# Editing a nanobody against a phage integrase domain

The chemical problem is how to cover a mostly helical surface where arginines and lysines lie among nonpolar and other polar side chains. Any charged group that a binder buries gives up water and needs something in return. The target is a phage integrase N-terminal SAM-like domain-containing protein from Actinomycetes.

Target sequence: METILLAPSASLPVEDRLHLAIAAYLARYKDLSRKHAATDLRAFVSWCQERGLQPLQAQRPHIELYVRWMQEQARYKPSTVSRRLSVVIGFFRTCVIDGVLEHSPADYVRRPHVPPESPTLA

Starting nanobody: QVQLQESGGGLVQAGGSLRLSCAASGTTFFLVDMGWYRQAPGKERELVASISFEGSTNYADSVKGRFTISRDNAKNTVYLQMNSLKPEDTAVYYCAVLGGGGGDDYDDPDYWGQGTQVTVSS

Computed backbone of the complex, before any changes:
Amino acid sequence: METILLAPSASLPVEDRLHLAIAAYLARYKDLSRKHAATDLRAFVSWCQERGLQPLQAQRPHIELYVRWMQEQARYKPSTVSRRLSVVIGFFRTCVIDGVLEHSPADYVRRPHVPPESPTLA
Amino acid sequence: QVQLQESGGGLVQAGGSLRLSCAASGTTFFLVDMGWYRQAPGKERELVASISFEGSTNYADSVKGRFTISRDNAKNTVYLQMNSLKPEDTAVYYCAVLGGGGGDDYDDPDYWGQGTQVTVSS
């Protein structure tokens, strides 16, 4: 069994690499924003896991399928779909910045239209 | 698919203790907020305790000082240690995953276990 060391992330088991990448992304948030970002990112990771897809191996078509799944199967509000996609995009950008990935699979994902939300007048 | 399995319920004398466990699968547990709820006969289900993915805890006033929620990310398990039990603690106790739905309700339960009965006799 491989011993866990203070080695660079590339030498870690796959699960540990994912956990470190997620922790690095979440470190940019505080308090309630971190909780929300963690929840939104968990949705993507769970979607991948249910389909046997490793999140760090996702490609652009997988991310577009995730958006479609959120719209058509999970039936999330358009604003939720947009927010959760933004978290996924930010996660993969952080992976590129931190050298976990060479390229982001999310760079050219088409963003769904989000109708303006009707404000509630108080 | 998220699945939650509660265990540890049973019959106990007033003043006694029980420890409930909830094993989670099908979710990225280290990113999930968890809660324990209870429902007494003829009453609405109520939050007993919650724990964030970072370990921050919250308790209903009726159980503060007597109950302790904790988590073990290595075992994908959340616990509820119930001390100084009273007959009014009698209920079905449910484990829940919080904030996984498609909205702004990050603290709302999204997935539920089947429940475990706790009965406290006088």
């Amino acid at each position: 069994m491989e011993t866990i060391l203070l080695a660079p992330s590339a030498s870690l088991p796959v699960e540990d690499r994912l956990h470190l990448a997620i922790a690095a992304y979440l470190a940019r948030y505080k308090d309630l924003s971190r909780k929300h970002a963690a929840t939104d990112l968990r949705a993507f990771v769970s979607w991948c896991q249910e389909r046997g897809l490793q999140p760090l191996q996702a490609q652009r078509p997988h991310i577009e399928l995730y958006v479609r799944w959120m719209q058509e199967q999970a039936r999330y509000k358009p604003s939720t779909v947009s927010r959760r996609l933004s978290v996924v995009i930010g996660f993969f950008r952080t992976c590129v910045i931190d050298g976990v990935l060479e390229h982001s699979p999310a760079d050219y994902v088409r963003r769904p239209h989000v109708p303006p939300e009707s404000p509630t007048l108080a | 698919q998220v699945q939650l399995q509660e265990s540890g319920g049973g019959l106990v004398q007033a003043g006694g203790s029980l420890r409930l466990s909830c094993a989670a699968s099908g979710t990225t547990f280290f990113l999930v907020d968890m809660g324990w709820y209870r429902q007494a006969p003829g009453k609405e289900r109520e939050l007993v305790a919650s724990i964030s993915f970072e370990g921050s805890t919250n308790y209903a006033d009726s159980v503060k000082g007597r109950f302790t929620i904790s988590r073990d990310n290595a075992k994908n398990t959340v616990y509820l240690q119930m001390n100084s039990l009273k007959p009014e603690d009698t209920a079905v106790y449910y484990c829940a995953v919080l904030g996984g739905g498609g909205g702004d309700d990050y603290d709302d339960p999204d997935y539920w276990g089947q429940g475990t009965q706790v009965t406290v006799s006088s």

Numbering is sequential along each chain, without an antibody scheme. All structures and outcomes here are computed rather than measured, so real binding may differ.

## Asparagine in place of Thr28, tyrosine in place of Gly99

This variant is predicted to behave as a poorer binder than the starting design, which remains the running best. Originally, Thr28 in the binder's CDR1 loop rests against target Arg42 and Val45, while Gly99 in CDR3 grazes target Thr39 and Arg42. The variant has no reliable pose, and the two edits' effects cannot be separated.

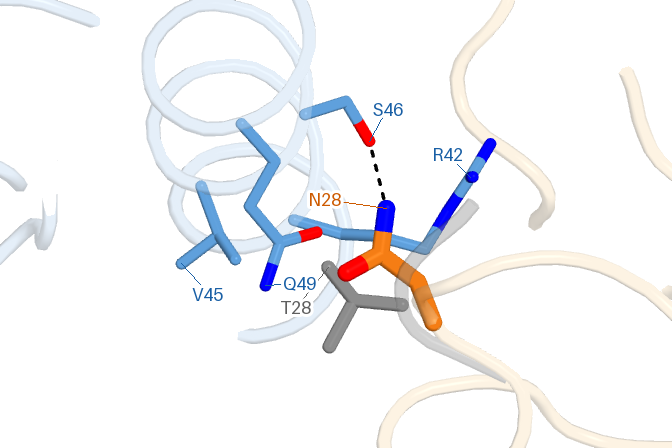
Asparagine (orange) in place of Thr28 (gray), with target Arg42, Val45, Ser46 and Gln49 in blue. Here and below, any dashes link polar atoms that lie close in one sampled model; only those that persist from model to model count as bonds in the text.

## Valine in place of Phe30, alanine in place of Leu31

Incorporating these CDR1 edits is expected to reduce affinity, and neither is kept. Binder Phe30 lies against target His19 and Ile22, and Leu31 against target Ile22 and Arg42. Shrinking both probably leaves Ile22 less well covered, although the variant's placement is too uncertain to show this.

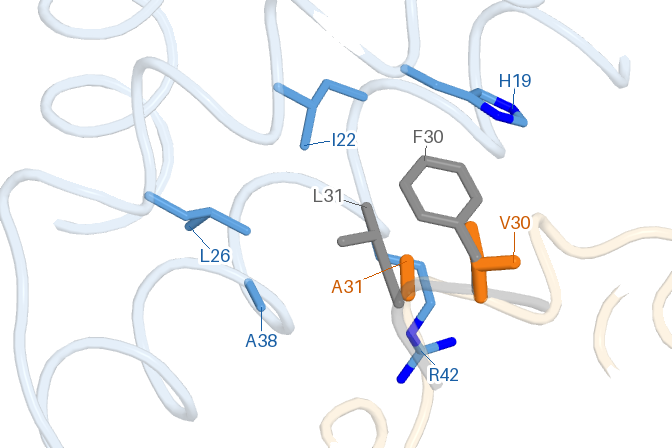
Valine in place of Phe30 and alanine in place of Leu31, laid onto the earlier pose near target His19, Ile22 and Arg42.

## Glutamate in place of Asp110

My prediction is that this edit strengthens binding. Asp110 in CDR3 has no stable target contact, whereas glutamate forms a salt bridge with target Arg42. The charge is the same, so the extra methylene probably supplies the reach. Binder Asp104 also gains a salt bridge with target Lys77. The variant becomes the running best.

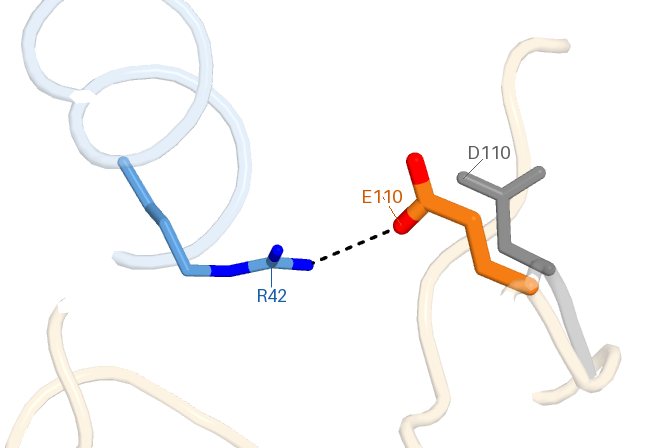
Glutamate in place of Asp110, with target Arg42.

## Glycine in place of Leu31, valine in place of Tyr106

This variant is modelled as a severely compromised binder and is dropped. In the running best, Leu31 contacts target Ile22 and Arg42. Tyr106 in CDR3 lies against target His36, Thr39 and Asp40, and hydrogen-bonds to Asp40 and Arg83. The edits remove bulk from both loops, along with the tyrosine hydroxyl. No dependable pose emerges, and either edit could be responsible.

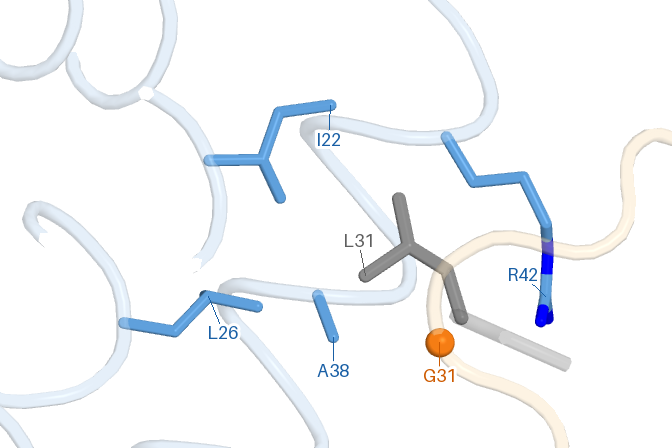
Glycine in place of Leu31, with target Ile22, Leu26, Ala38 and Arg42.

## Aspartate in place of Glu54

Incorporating this CDR2 edit is predicted to boost affinity, and it is carried forward. Glu54 forms a salt bridge with target Arg34, while the shorter aspartate has no steady partner in this variant. Elsewhere, the backbone of binder Gly102 gains a hydrogen bond to target Thr80. The contacts at position 54 do not explain the improvement.

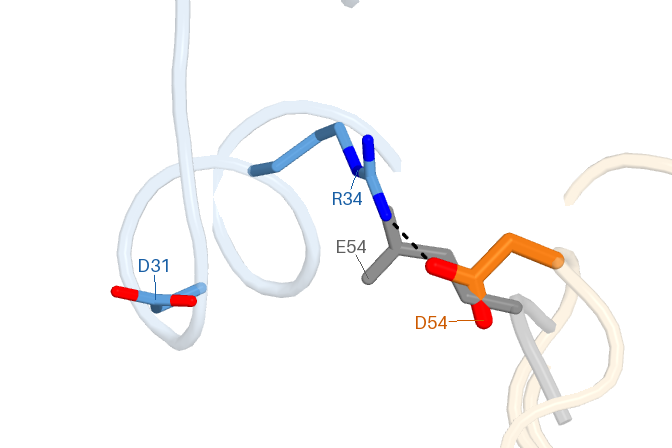
Aspartate in place of Glu54, with target Asp31 and Arg34.

## Phenylalanine in place of Tyr106

I expect this edit to weaken binding greatly, so tyrosine stays. Without the hydroxyl, the hydrogen bonds to target Asp40 and Arg83 disappear, and the ring sits against target Leu32, Lys35 and His36.

Other contacts shift too. Binder Leu98 and Glu110 lose their bonds to target Arg42, and Asp104 its salt bridge to target Lys77. Binder Thr28 gains contact with Arg42, and Asp33 a salt bridge to Lys35. The hydroxyl therefore seems to help position CDR3 as a whole.

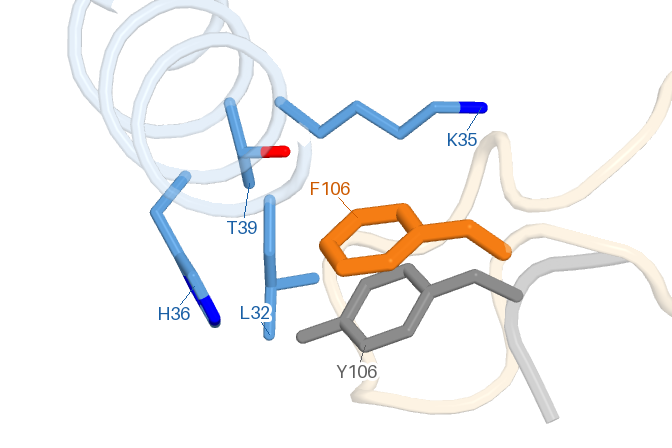
Phenylalanine in place of Tyr106, with the old binder laid onto the new pose near target Leu32, Lys35, His36 and Thr39.

## Glutamine in place of Asp54, tyrosine in place of Gly102

This variant is predicted to behave as a much poorer binder and is set aside. Binder Asp54 has no steady contact to lose, but the Gly102 backbone hydrogen-bonds to target Thr80. Tyrosine might disturb that stretch of CDR3, and glutamine removes a negative charge near a basic surface. With no trustworthy pose, both explanations remain open.

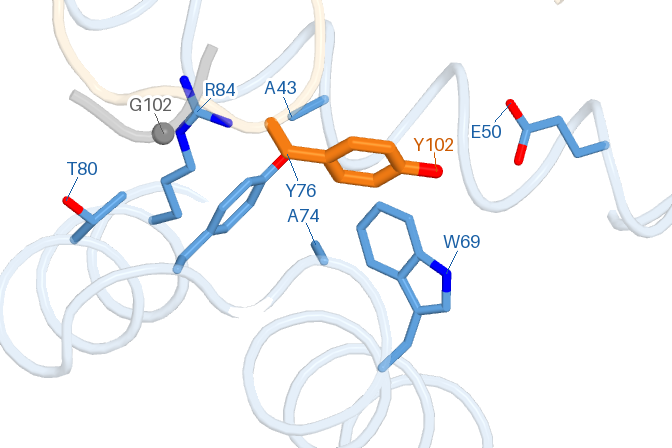
Tyrosine in place of Gly102, laid onto the earlier pose near target Tyr76, Thr80 and Arg84.

## Leucine in place of Gly99

Incorporating leucine is expected to reduce affinity sharply, so glycine stays. Binder Gly99 only brushes target Thr39, Arg42 and Arg84, and the variant cannot be placed reliably. CDR3 may need the small size or backbone freedom of glycine here, which would also fit the earlier variant carrying tyrosine at this position.

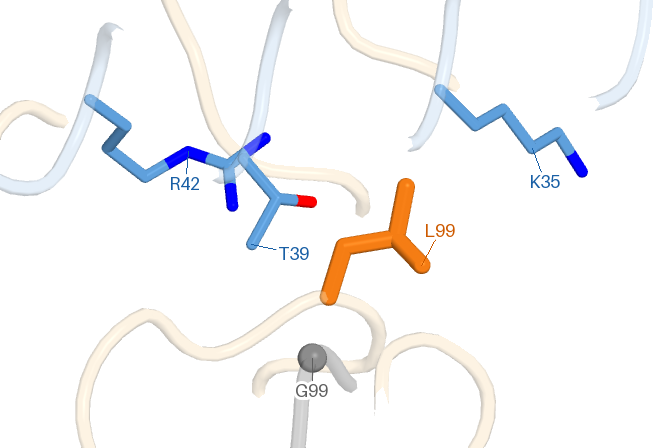
Leucine in place of Gly99, with target Lys35, Thr39 and Arg42.

## Asparagine in place of Tyr106

My prediction is that this edit weakens binding substantially, leaving the running best unchanged. Asparagine can form hydrogen bonds, but is probably too short to reach target Asp40 and Arg83 while covering His36 and Thr39 as tyrosine does. Its own contacts remain unresolved.

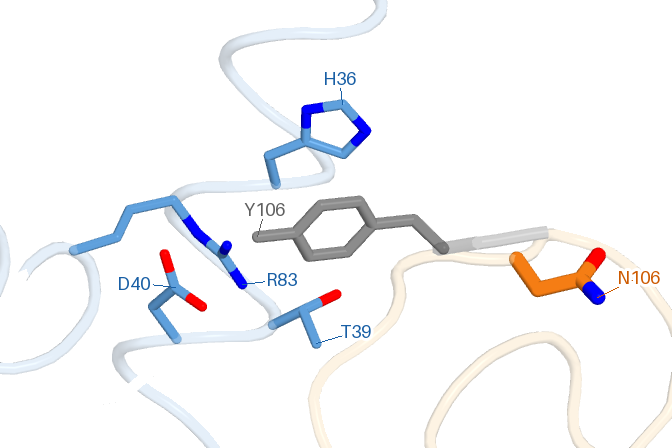
Asparagine in place of Tyr106, with target His36, Thr39, Asp40 and Arg83.

## Lysine in place of Leu31

This variant is modelled as a far weaker binder and is discarded. Binder Leu31 nestles against target Ile22 and Arg42, whereas lysine yields no settled pose. A positive charge would plausibly be costly between a nonpolar side chain and an arginine.

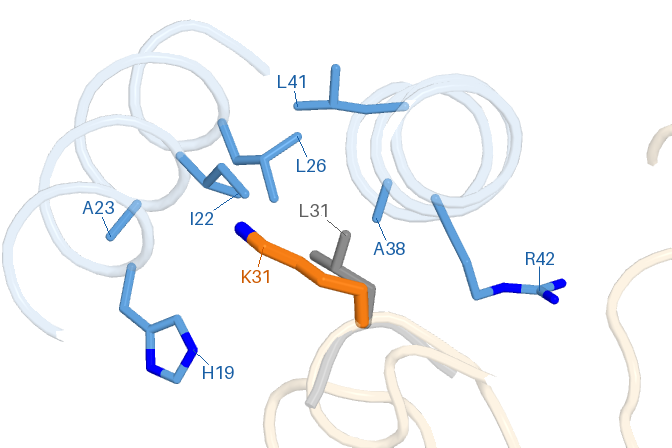
Lysine in place of Leu31, laid onto the earlier pose near target Ile22, Leu26, Ala38 and Arg42.

## Leucine in place of Phe53

Incorporating this edit is predicted to reduce affinity greatly, so phenylalanine stays. Its ring in CDR2 spans target Leu26, Arg34, Lys35 and Ala38, of which leucine retains only Ala38. Binder Leu98 also loses its backbone hydrogen bond to target Arg42. Nonpolar character alone seems insufficient, perhaps because it takes a broad ring to cover the hydrocarbon stems of Arg34 and Lys35.

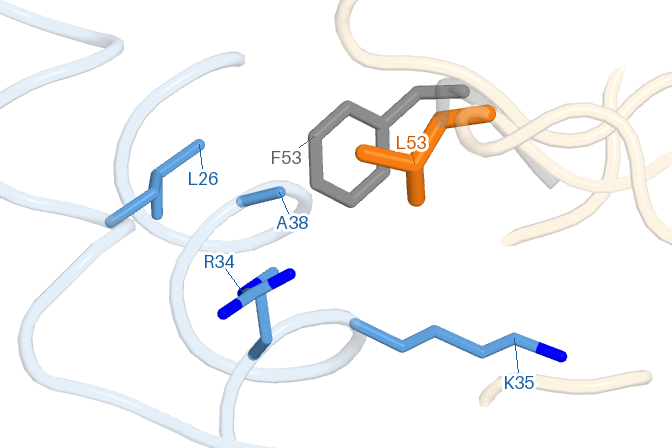
Leucine in place of Phe53, with target Leu26, Arg34, Lys35 and Ala38.

## Glutamine in place of Tyr106

I expect this edit to weaken binding severely, and it is not kept. Glutamine reaches farther than asparagine, yet also gives no reliable pose. A flexible amide apparently cannot replace a rigid ring that rests on target His36 and Thr39 and presents a hydroxyl to Asp40 and Arg83.

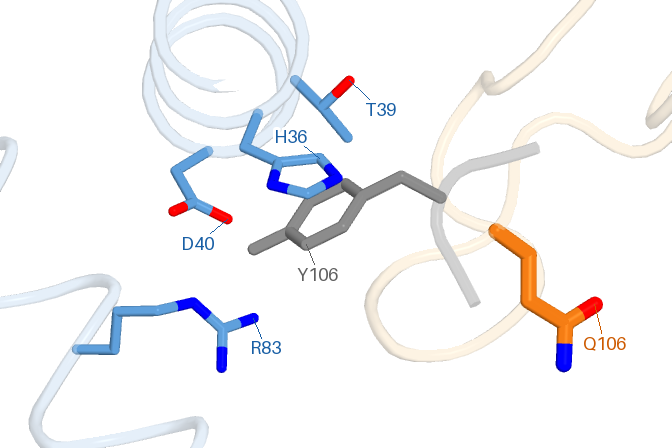
Glutamine in place of Tyr106, with target His36, Thr39, Asp40 and Arg83.

## Tyrosine in place of Phe30

This variant is predicted to behave as an improved binder and becomes the running best. Tyrosine preserves the CDR1 ring's contacts with target His19 and Ile22, while nearby binder Asp33 gains packing and a salt bridge with target Lys35. The new hydroxyl has no evident hydrogen-bond partner on the target, so its benefit may be indirect.

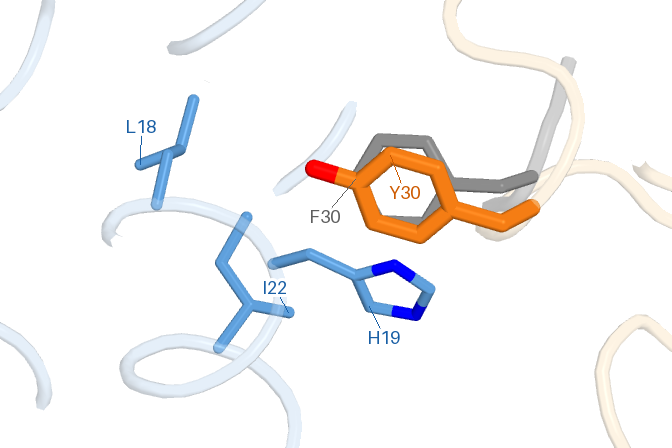
Tyrosine in place of Phe30, with target Leu18, His19 and Ile22.

## Tryptophan in place of Tyr106

Incorporating tryptophan is expected to reduce affinity steeply, and tyrosine is retained. The variant has no dependable placement. Although aromatic, the indole is larger and lacks the hydroxyl, so it probably cannot reproduce tyrosine's fit against target His36 and Thr39 or its bonds to Asp40 and Arg83.

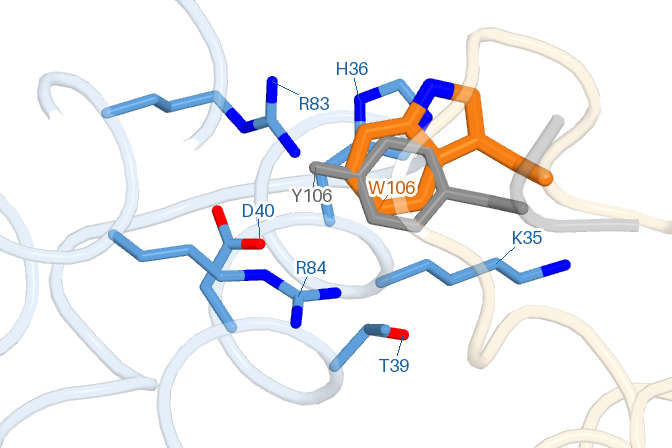
Tryptophan in place of Tyr106, with target His36, Thr39, Asp40, Arg83 and Arg84.

## Phenylalanine in place of Leu31

My prediction is that this edit weakens binding greatly, so leucine stays. Binder Leu31 touches target Ile22, Ala38 and Arg42. Phenylalanine loses Ala38 but adds target Leu26, Leu41 and Val45, plus a backbone hydrogen bond to Arg42. The backbone of binder Gly101 also gains a hydrogen bond to target Arg84. These richer contacts do not explain the loss, though the larger ring may strain the fit.

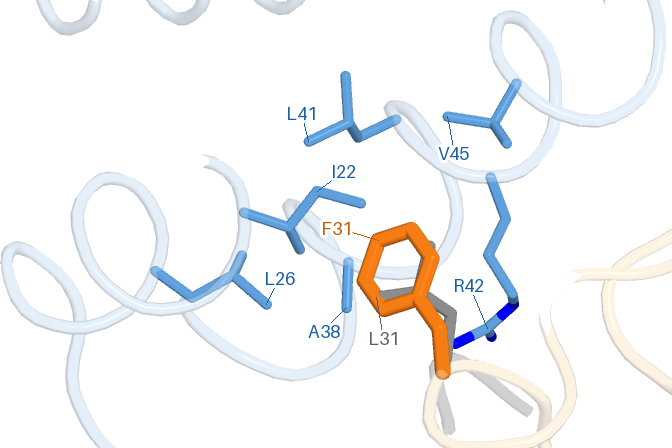
Phenylalanine in place of Leu31, with target Ile22, Leu26, Ala38, Leu41, Arg42 and Val45.

## Asparagine in place of Asp33, valine in place of Gly101

This variant is modelled as an improved binder, and both edits are kept. In CDR1, Asn33 gives up aspartate's salt bridge but still lies against target Lys35, now hydrogen-bonding to its backbone and to target Thr39. Unlike a carboxylate, the amide can donate hydrogen bonds, which may suit this spot. In CDR3, Val101 only grazes target Tyr76, as glycine does. Binder Ser52 gains contact with Lys35, and Thr28 loses contact with target Val45. Neither edit can be credited alone.

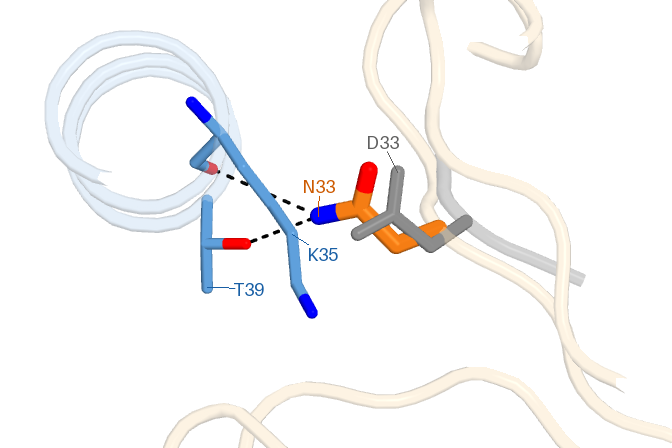
Asparagine in place of Asp33, with target Lys35 and Thr39.

## The resulting design

The overall best carries tyrosine in place of Phe30, asparagine in place of Asp33, aspartate in place of Glu54, valine in place of Gly101 and glutamate in place of Asp110. It is predicted to bind far better than the start, with a confidently modelled interface. In this complex, binder Asp54 does form a salt bridge with target Arg34.

Final sequence: QVQLQESGGGLVQAGGSLRLSCAASGTTFYLVNMGWYRQAPGKERELVASISFDGSTNYADSVKGRFTISRDNAKNTVYLQMNSLKPEDTAVYYCAVLGGVGGDDYDDPEYWGQGTQVTVSS

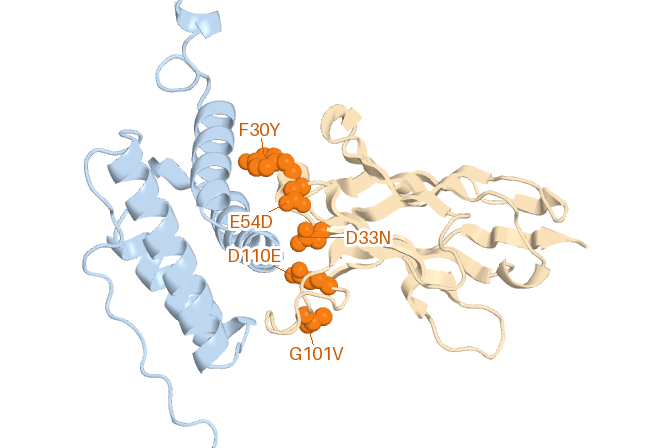
The whole final complex, with the target pale blue, the binder pale orange and side chains that differ from the start as orange spheres.

## What this target wants from a binder

The predictions favor tyrosine at binder position 106, with its ring against target His36 and Thr39 and its hydroxyl available to Asp40 and Arg83. They also favor leucine at 31 and tyrosine at 30 over target Ile22, and phenylalanine at 53 across target Leu26, Arg34, Lys35 and Ala38.

Around these, the favored design pairs binder acids with target bases: Asp54 with Arg34, Asp104 with Lys77, Asp107 with Lys35 and the longer Glu110 with Arg42. Neutral asparagine suits position 33, at least alongside valine at 101.

The predictions argue against replacing binder Tyr106 with another aromatic or an amide, putting a positive charge or a ring at 31, trading the ring at 53 for leucine, or adding bulk at Gly99.